Fitting a nanobody to a hemicentin-like protein from shrimp

An arginine on a target loop, with a leucine and a proline next in the chain, sets a positive charge directly beside a patch of hydrocarbon. It belongs to the putative hemicentin-2-like protein of Penaeus vannamei, and the sequence used here may represent a single domain. The binder is a nanobody of 120 residues, numbered sequentially along the chain rather than by an antibody convention. All structures and binding effects here are computed estimates, which only experiment could confirm.

Target sequence: MNLPLSPAVPMSSAYGVSGAPGKLPCVVIQRQLRDTPVLVLWYKDGARLPFFTLDLRESGDKKEFVDHDVRGRVRSDISGSFLAFDPLVGSDTGIYKCRVDFENSPTLAALVNLTVYGKEAVVVVDA

Starting nanobody: QVQLQESGGGLVQPGGSLRLSCAASGSIASFAMMGWYRQTPGNQRELVATIINDILPRYADSLKGRFTISRENAENTVYLQMNSLKPEDTAIYYCKYRPLSSDSDGRNYWGQGTQVTVSS

Predicted starting complex, target first:
């Protein structure tokens, strides 16, 4: 007997150019929510540790942790709806997971497949 | 599963200090939030302090400056240093653990609580 499959984790695509800014949407946050998000965590390429953590709990101050390797180039908006790179670099290419923890509901997640092109590669394709 | 062992509660006079400890054992995630909540009779549990891993402390606004949360990296133990205690700090203090590794389900684990009583 085949059991029903778990709901698929949504995946979206994002594209960027090395040296330019880019954004990764956290589609969990961007859709209509039934519960209050309390944490947003970002993981890359199946890593068990997040490289970015955002604490959304009410206290007046936004609280975030950014891994050393991306510090200074990565930030989120106040609500956690996207992760912004400025600038992107080629090594940012990868599959990202945003995990959202809620006050009362089970954790949800979404994936973003980011491809970062080199400036030379983009020029050749366009020409 | 996760088990939480709390210690350090007790009776103390106003203005005194206590240090609470909570050791987590079992299937401990490599990245987690730990912290302290407190409860008085007839009220909901309220935030005292949390720390994500060992680097991102957060406090209830009314307690900032008197209480300090810390975590030892290797021990899976969180501490709450409570200074300048007041009678209104009397409560049961509960340890909380929430795994934050990518594959964890975000389930909260709670200790059994430790009584803190501040009275003259």
């Amino acid at each position: 007997m085949n059991l029903p499959l778990s709901p698929a984790v949504p995946m979206s695509s994002a594209y960027g150019v090395s040296g330019a800014p880019g954004k990764l949407p956290c589609v969990v946050i961007q859709r209509q929510l039934r519960d209050t998000p309390v944490l947003v965590l970002w993981y890359k390429d199946g890593a068990r540790l997040p490289f970015f953590t955002l604490d959304l709990r009410e206290s007046g101050d936004k609280k975030e942790f950014v891994d050393h390797d991306v510090r200074g180039r990565v930030r989120s908006d106040i609500s956690g709806s996207f992760l912004a790179f400025d600038p992107l670099v080629g090594s940012d290419t990868g599959i990202y997971k945003c995990r959202v923890d809620f006050e009362n509901s089970p954790t949800l997640a979404a994936l973003v497949n980011l491809t970062v092109y080199g400036k030379e590669a983009v020029v050749v394709v366009d020409a | 599963q996760v088990q939480l062992q709390e210690s350090g509660g007790g009776l103390v006079q106003p203005g005194g200090s206590l240090r609470l400890s909570c050791a987590a054992s079992g299937s401990i995630a490599s990245f987690a939030m730990m912290g302290w909540y407190r409860q008085t009779p007839g009220n909901q549990r309220e935030l005292v302090a949390t720390i994500i891993n060992d680097i991102l402390p957060r406090y209830a606004d009314s307690l900032k400056g008197r209480f300090t949360i810390s975590r030892e990296n290797a021990e899976n133990t969180v501490y709450l240093q409570m200074n300048s205690l007041k009678p209104e700090d009397t409560a049961i203090y509960y340890c909380k653990y929430r795994p934050l590794s990518s594959d964890s389900d975000g389930r909260n684990y709670w200790g059994q609580g430790t009584q803190v009583t501040v009275s003259s």

That arginine is the target's Arg48, followed by Leu49 and Pro50. The nanobody's CDR3 loop lies against Arg48 and the strand residues Leu39, Leu41, Tyr43, Lys97 and Arg99. CDR1 reaches Leu49 and Pro50, while CDR2 meets a largely charged stretch from Asp55 to Phe65. Every mutation below is in the nanobody, and each design is compared with the baseline, the best design up to that point.

The predicted effect of Ser102→Lys, in CDR3, is a large loss of binding. Serine fits against the target's Tyr43 and Arg48, and its backbone forms hydrogen bonds with Arg48 and Lys97. With lysine, no reliable complex emerges. A long, positive side chain is probably hard to accommodate among these basic residues. The starting design remains the baseline.

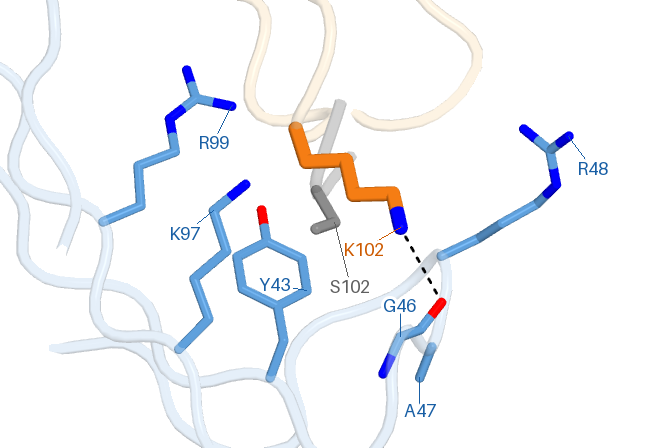
Ser102→Lys near the target's Tyr43, Arg48 and Lys97, with the old side chain in gray, the new one in orange and target residues in blue. Here and below, any dashes link polar atoms that lie close in one sampled model; the discussion ignores those that don't recur across predictions.

With Ser101→Asp, one position earlier, predicted affinity rises above the baseline. Serine offers only a backbone hydrogen bond to the target's Arg99. Aspartate keeps it, rests against Arg48 and forms a salt bridge there, and the nanobody's Ser30 gains a hydrogen bond to the same arginine. Engaging Arg48 is the likely benefit, and the mutation is carried forward.

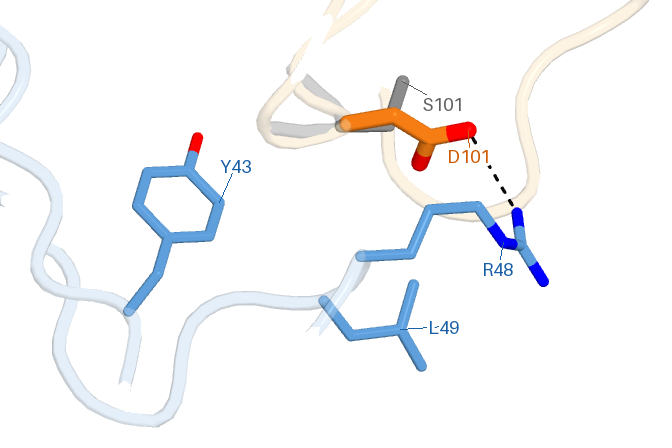
Ser101→Asp beside the target's Tyr43, Arg48 and Leu49.

Arg58→Tyr, in CDR2, is expected to strengthen the interaction. The old arginine makes salt bridges with the target's Asp55 and Glu58 and a hydrogen bond to the backbone of Arg57, but it also sits close to the positive charge of Arg57. Tyrosine gives up those bonds and lies against Arg57 and Glu58. Elsewhere, the nanobody's Ile52 gains contact with the target's Leu39, while its Met33 leaves Arg57. A broad, neutral ring that avoids repulsion appears to be worth more here than the salt bridges. This design becomes the baseline.

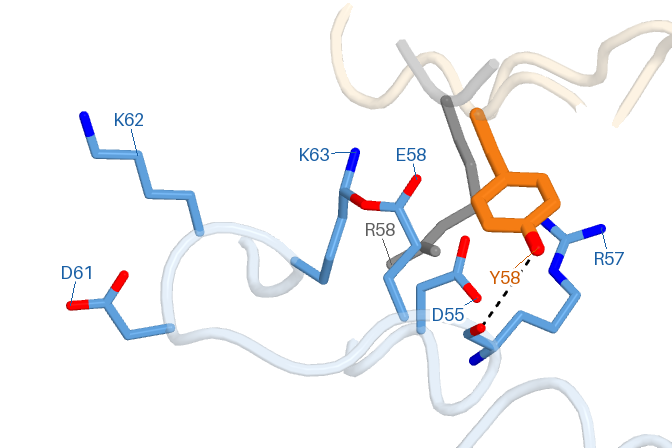
Arg58→Tyr with the target's Asp55, Arg57 and Glu58.

The Phe31→Leu + Tyr58→Gly + Tyr59→Phe design is predicted to bind far less tightly than the baseline. Leucine still touches the target's Leu49 and Pro50, but glycine makes no lasting contact. The nanobody shifts, bringing its Phe59 against the target's Thr53, Asp55, Lys63 and Phe65, while its Ile55 and Leu56 lose contact with Phe65 and Glu64, respectively. Removing the ring at 58 is a plausible cause, although the three mutations cannot be separated. None is kept.

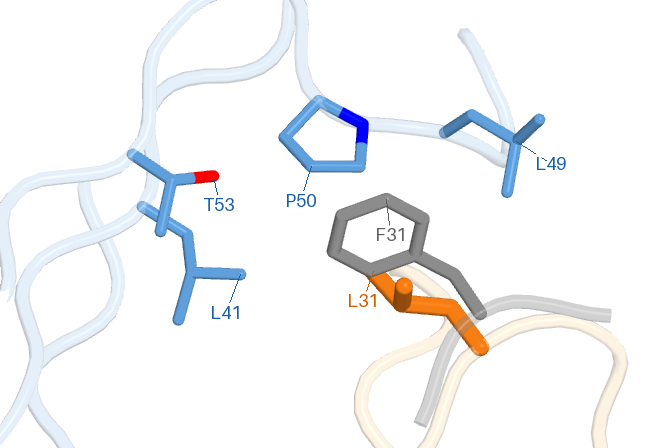
Phe31→Leu near the target's Leu49 and Pro50.

For Ile52→Val + Asp101→Tyr + Gly106→Ser, the prediction is a gain. Valine in CDR2 preserves the contact with the target's Leu39. Tyrosine trades the salt bridge with Arg48 for a hydrogen bond and covers both Arg48 and Leu49, with the backbone bond to Arg99 intact. Serine in CDR3 settles against the target's Pro106 and Thr107, where glycine only grazed the surface. The nanobody's Leu56 also reaches the target's Thr53. The gain belongs to the set, and all three mutations enter the baseline.

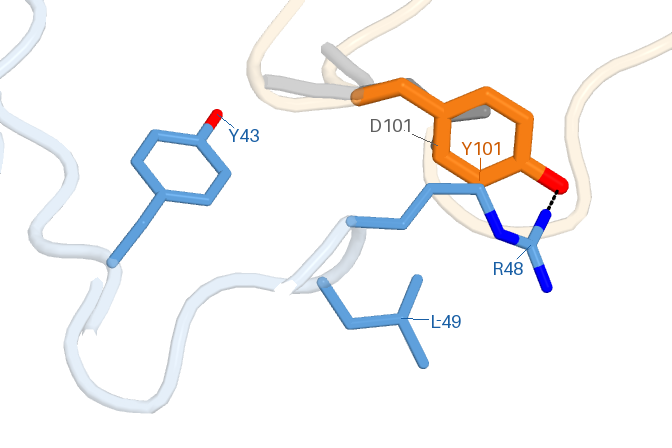
Asp101→Tyr beside the target's Tyr43, Arg48 and Leu49.

The computed affinity of the Tyr101→Gly design sinks far below the baseline. The backbone bond to the target's Arg99 survives, but the side-chain contacts with Arg48 and Leu49 disappear, and the nanobody's Leu56 loses touch with Glu64. This single mutation suggests that covering Arg48 and Leu49 matters, though glycine may also loosen the loop. Tyrosine stays.

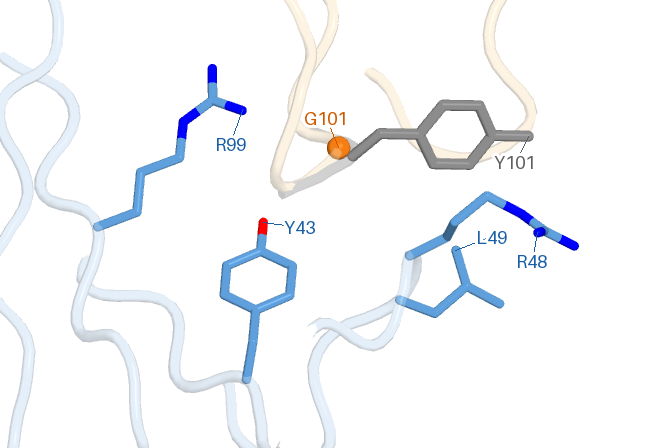
Tyr101→Gly with the target's Arg48, Leu49 and Arg99.

Leu100→Ile, in CDR3, greatly weakens the modelled interaction. Leucine touches both Leu39 and Leu41 of the target, whereas isoleucine reaches only Leu41. The backbone hydrogen bond to Tyr43 remains, but the nanobody's Leu56 loses its contact with Lys63. The two side chains are isomers, so shape is the likely explanation: isoleucine branches nearer the backbone and no longer spans the patch. Leucine is retained.

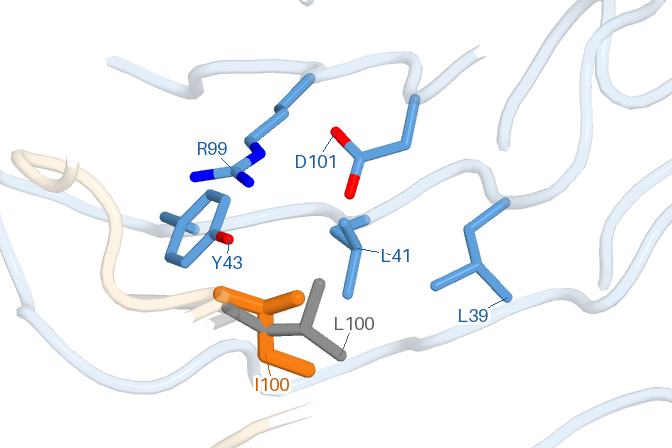
Leu100→Ile against the target's Leu39, Leu41 and Tyr43.

The Ser30→Met + Thr50→Pro + Ser106→Arg design is expected to bind much more weakly, and its placement on the target is uncertain. In the baseline, Ser30 only brushes the target's Leu49, Thr50 forms a hydrogen bond with Arg57, and Ser106 lies against Pro106 and Thr107. Proline lacks the threonine hydroxyl and may distort the backbone, while arginine could crowd the target's loop. The cause is unresolved, and the baseline stands.

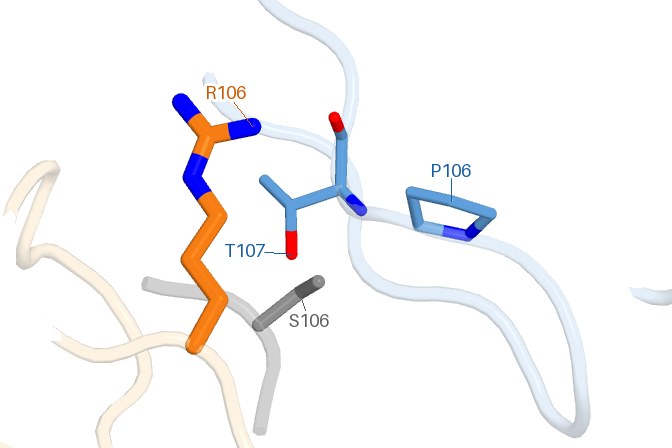
Ser106→Arg near the target's Pro106 and Thr107, with the variant laid onto the earlier design's pose.

The forecast for Phe31→Tyr + Leu56→Tyr + Tyr58→Leu is a large loss. These mutations alter the baseline's contacts from Phe31 to the target's Pro50, from Leu56 to Thr53, Lys63 and Glu64, and from Tyr58 to Arg57 and Glu58. No dependable pose results. Added bulk at 56 or the missing ring at 58 could be responsible, as could the new hydroxyl at 31. The set is discarded.

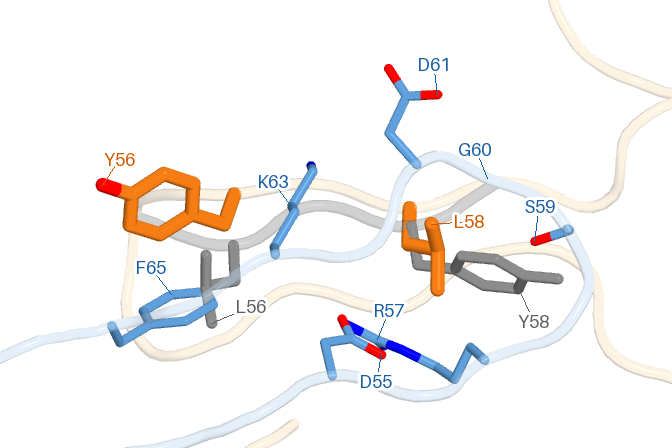
Leu56→Tyr and Tyr58→Leu near the target's Asp55, Arg57, Lys63 and Phe65.

With Phe31→Asp + Tyr101→Asp + Asp103→Gly, estimated affinity drops well below the baseline, and the complex cannot be modelled with confidence. The design puts a charge where a ring met the target's Pro50, removes the ring over Arg48 and Leu49, and deletes the carboxylate that pairs with Lys97. Aspartate at 101 was compatible with a bound pose earlier, so it is unlikely to be the whole explanation. The baseline is unchanged.

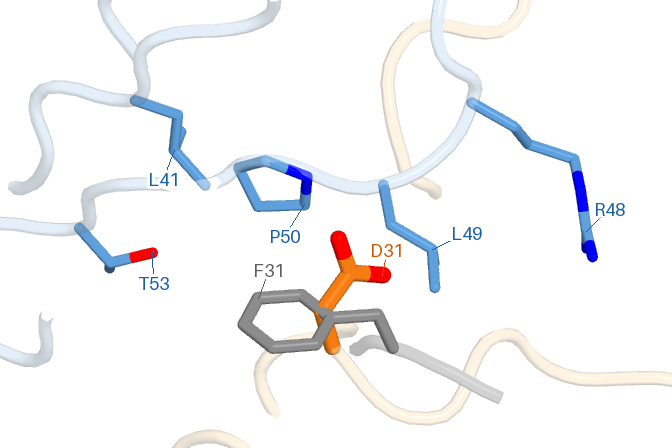
Phe31→Asp near the target's Leu49 and Pro50, with the variant superimposed on the earlier design's pose.

Leu56→Gly + Tyr101→Trp + Ser104→Asn is predicted to weaken the interaction severely, leaving no well-defined complex. Glycine removes the side chain that meets the target's Thr53, Lys63 and Glu64. Tryptophan brings a larger ring to Arg48 and Leu49, and asparagine replaces a CDR3 serine that bonds to Arg99 through both backbone and side chain. None is kept, but the result says little about any one of them alone.

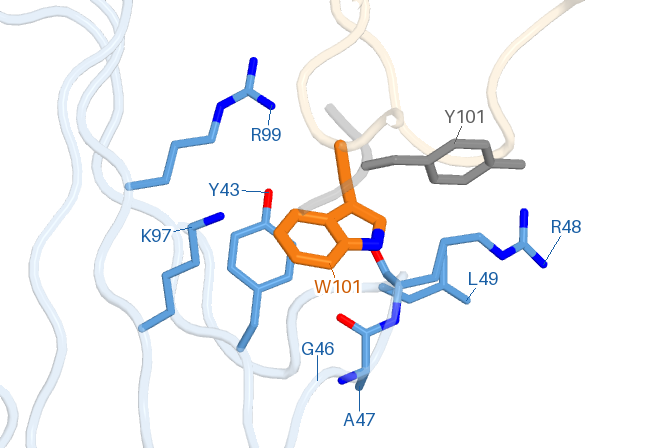
Tyr101→Trp near the target's Arg48, Leu49 and Arg99, with the variant placed on the earlier design's pose.

The Phe31→Leu + Val52→Arg + Tyr101→Leu design binds far less tightly by prediction, with no trustworthy pose. Leucines replace the rings that meet the target's Pro50 and its Arg48 and Leu49, and a long, charged side chain replaces the valine against Leu39. Arginine seems the poorest chemical match, given that nonpolar neighbor, but its effect is not isolated. The baseline holds.

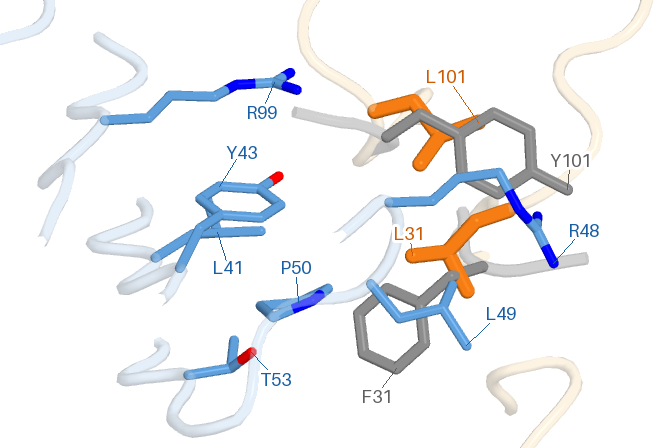
Tyr101→Leu and Phe31→Leu with the target's Arg48, Leu49 and Pro50.

The computed result for Ser102→Asp is a loss, though a smaller one than for lysine at this position. Aspartate keeps serine's contacts with the target's Tyr43 and Arg48, including the backbone bond to Arg48, and exchanges the backbone bond to Lys97 for a salt bridge. The nanobody's Tyr58 also gains contact with the target's Ser59. These contacts do not explain the decline. Since both charges fare worse, the position may prefer a small, neutral residue, and serine stays.

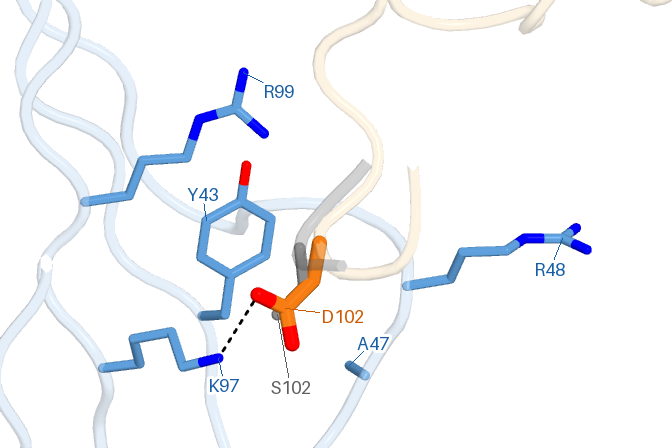
Ser102→Asp among the target's Tyr43, Arg48 and Lys97.

For Leu56→Ser + Pro99→Asn + Ser104→Ile, expected affinity falls far below the baseline, and the binding geometry is unresolved. Serine shortens the side chain facing the target's Thr53, Lys63 and Glu64. The nanobody's Pro99 and Ser104 both bond to the target's Arg99, so replacing them may relax CDR3 and certainly removes a bonding hydroxyl. Any of these could contribute, and the set is dropped.

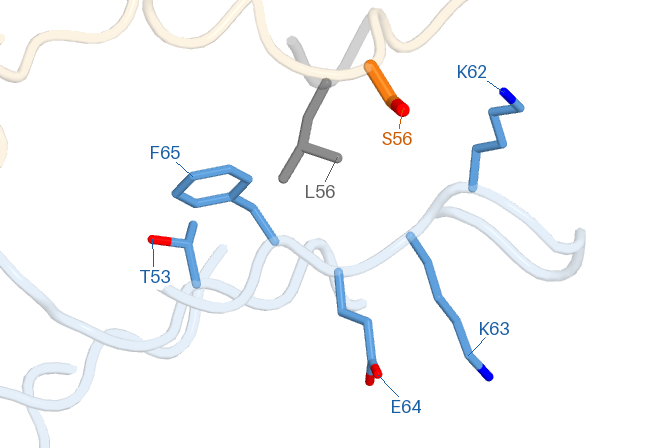
Leu56→Ser near the target's Thr53, Lys63 and Glu64, with the variant overlaid on the earlier design's pose.

Tyr58→Val is expected to weaken the interaction sharply, and it yields no convincing complex. Valine is probably too short to reproduce tyrosine's contact with the target's Arg57 and Glu58. Merely avoiding a positive charge therefore seems insufficient, in keeping with the designs that carry glycine or leucine here alongside other mutations. Tyrosine is retained.

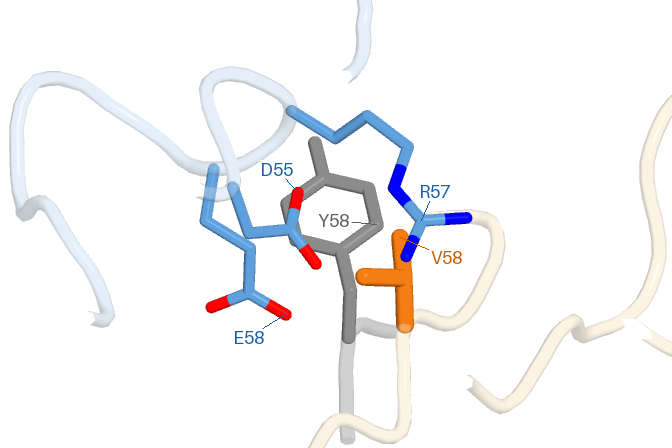
Tyr58→Val with the target's Asp55, Arg57 and Glu58.

The Leu100→Phe design is predicted to bind much less tightly and has no reliable pose. A rigid ring may not fit where leucine meets the target's Leu39 and Leu41, and it could displace the backbone that bonds to Tyr43. Together with the isoleucine result, this points to a need for a particular shape as well as hydrophobicity. Leucine stays.

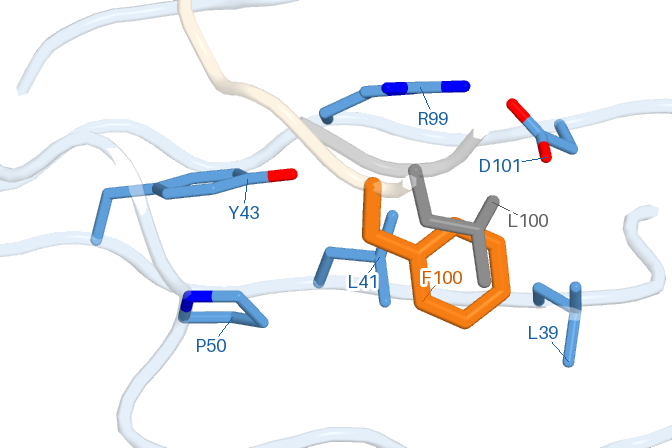
Leu100→Phe near the target's Leu39, Leu41 and Tyr43.

The prediction for Tyr101→Met is essentially no change. Methionine loses the hydrogen bond to the target's Arg48 but still lies across Arg48 and Leu49 and keeps the backbone bond to Arg99. Set beside the glycine result, this suggests that covering that surface matters more than the hydroxyl or the ring itself. With no clear gain, the baseline keeps tyrosine.

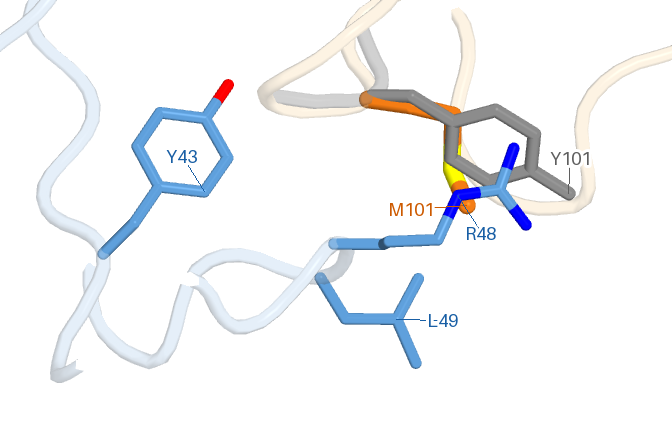
Tyr101→Met beside the target's Tyr43, Arg48 and Leu49.

The best design overall differs from the start by Ile52→Val + Arg58→Tyr + Ser101→Tyr + Gly106→Ser. It is predicted to bind far better than the starting nanobody, and its interface is modelled with confidence.

Best design: QVQLQESGGGLVQPGGSLRLSCAASGSIASFAMMGWYRQTPGNQRELVATIVNDILPYYADSLKGRFTISRENAENTVYLQMNSLKPEDTAIYYCKYRPLYSDSDSRNYWGQGTQVTVSS

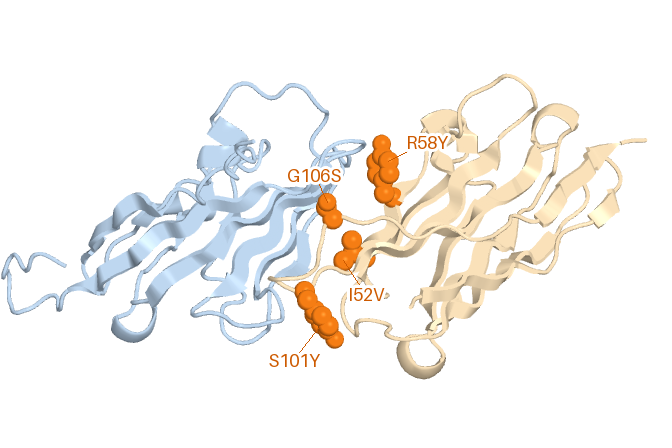
The whole final complex, with the target in pale blue, the nanobody in pale orange and the side chains that differ from the start as orange spheres.

Against this target, the predictions favor a CDR3 whose backbone bonds to Tyr43, Arg48, Lys97 and Arg99 and whose side chains fit closely around them. Nanobody position 100 favors leucine, spanning the target's Leu39 and Leu41. Position 101 favors a side chain that covers Arg48 and Leu49, with tyrosine and methionine about equal, and position 102 favors a small, neutral serine. In CDR2, position 58 favors tyrosine against the target's Arg57 and Glu58.

Supporting contacts come from the nanobody's Phe31 on the target's Pro50, Val52 on Leu39, Leu56 on Thr53, Lys63 and Glu64, Asp103 with Lys97, Ser104 with Arg99, and Ser106 on Pro106 and Thr107. These positions change only in combinations, so their individual preferences are less certain. The predictions argue against isoleucine or phenylalanine at 100, glycine at 101, either charge at 102, and valine or arginine at 58. Although the site is rich in charged residues, they tend to favor a well-fitted neutral side chain over an extra salt bridge.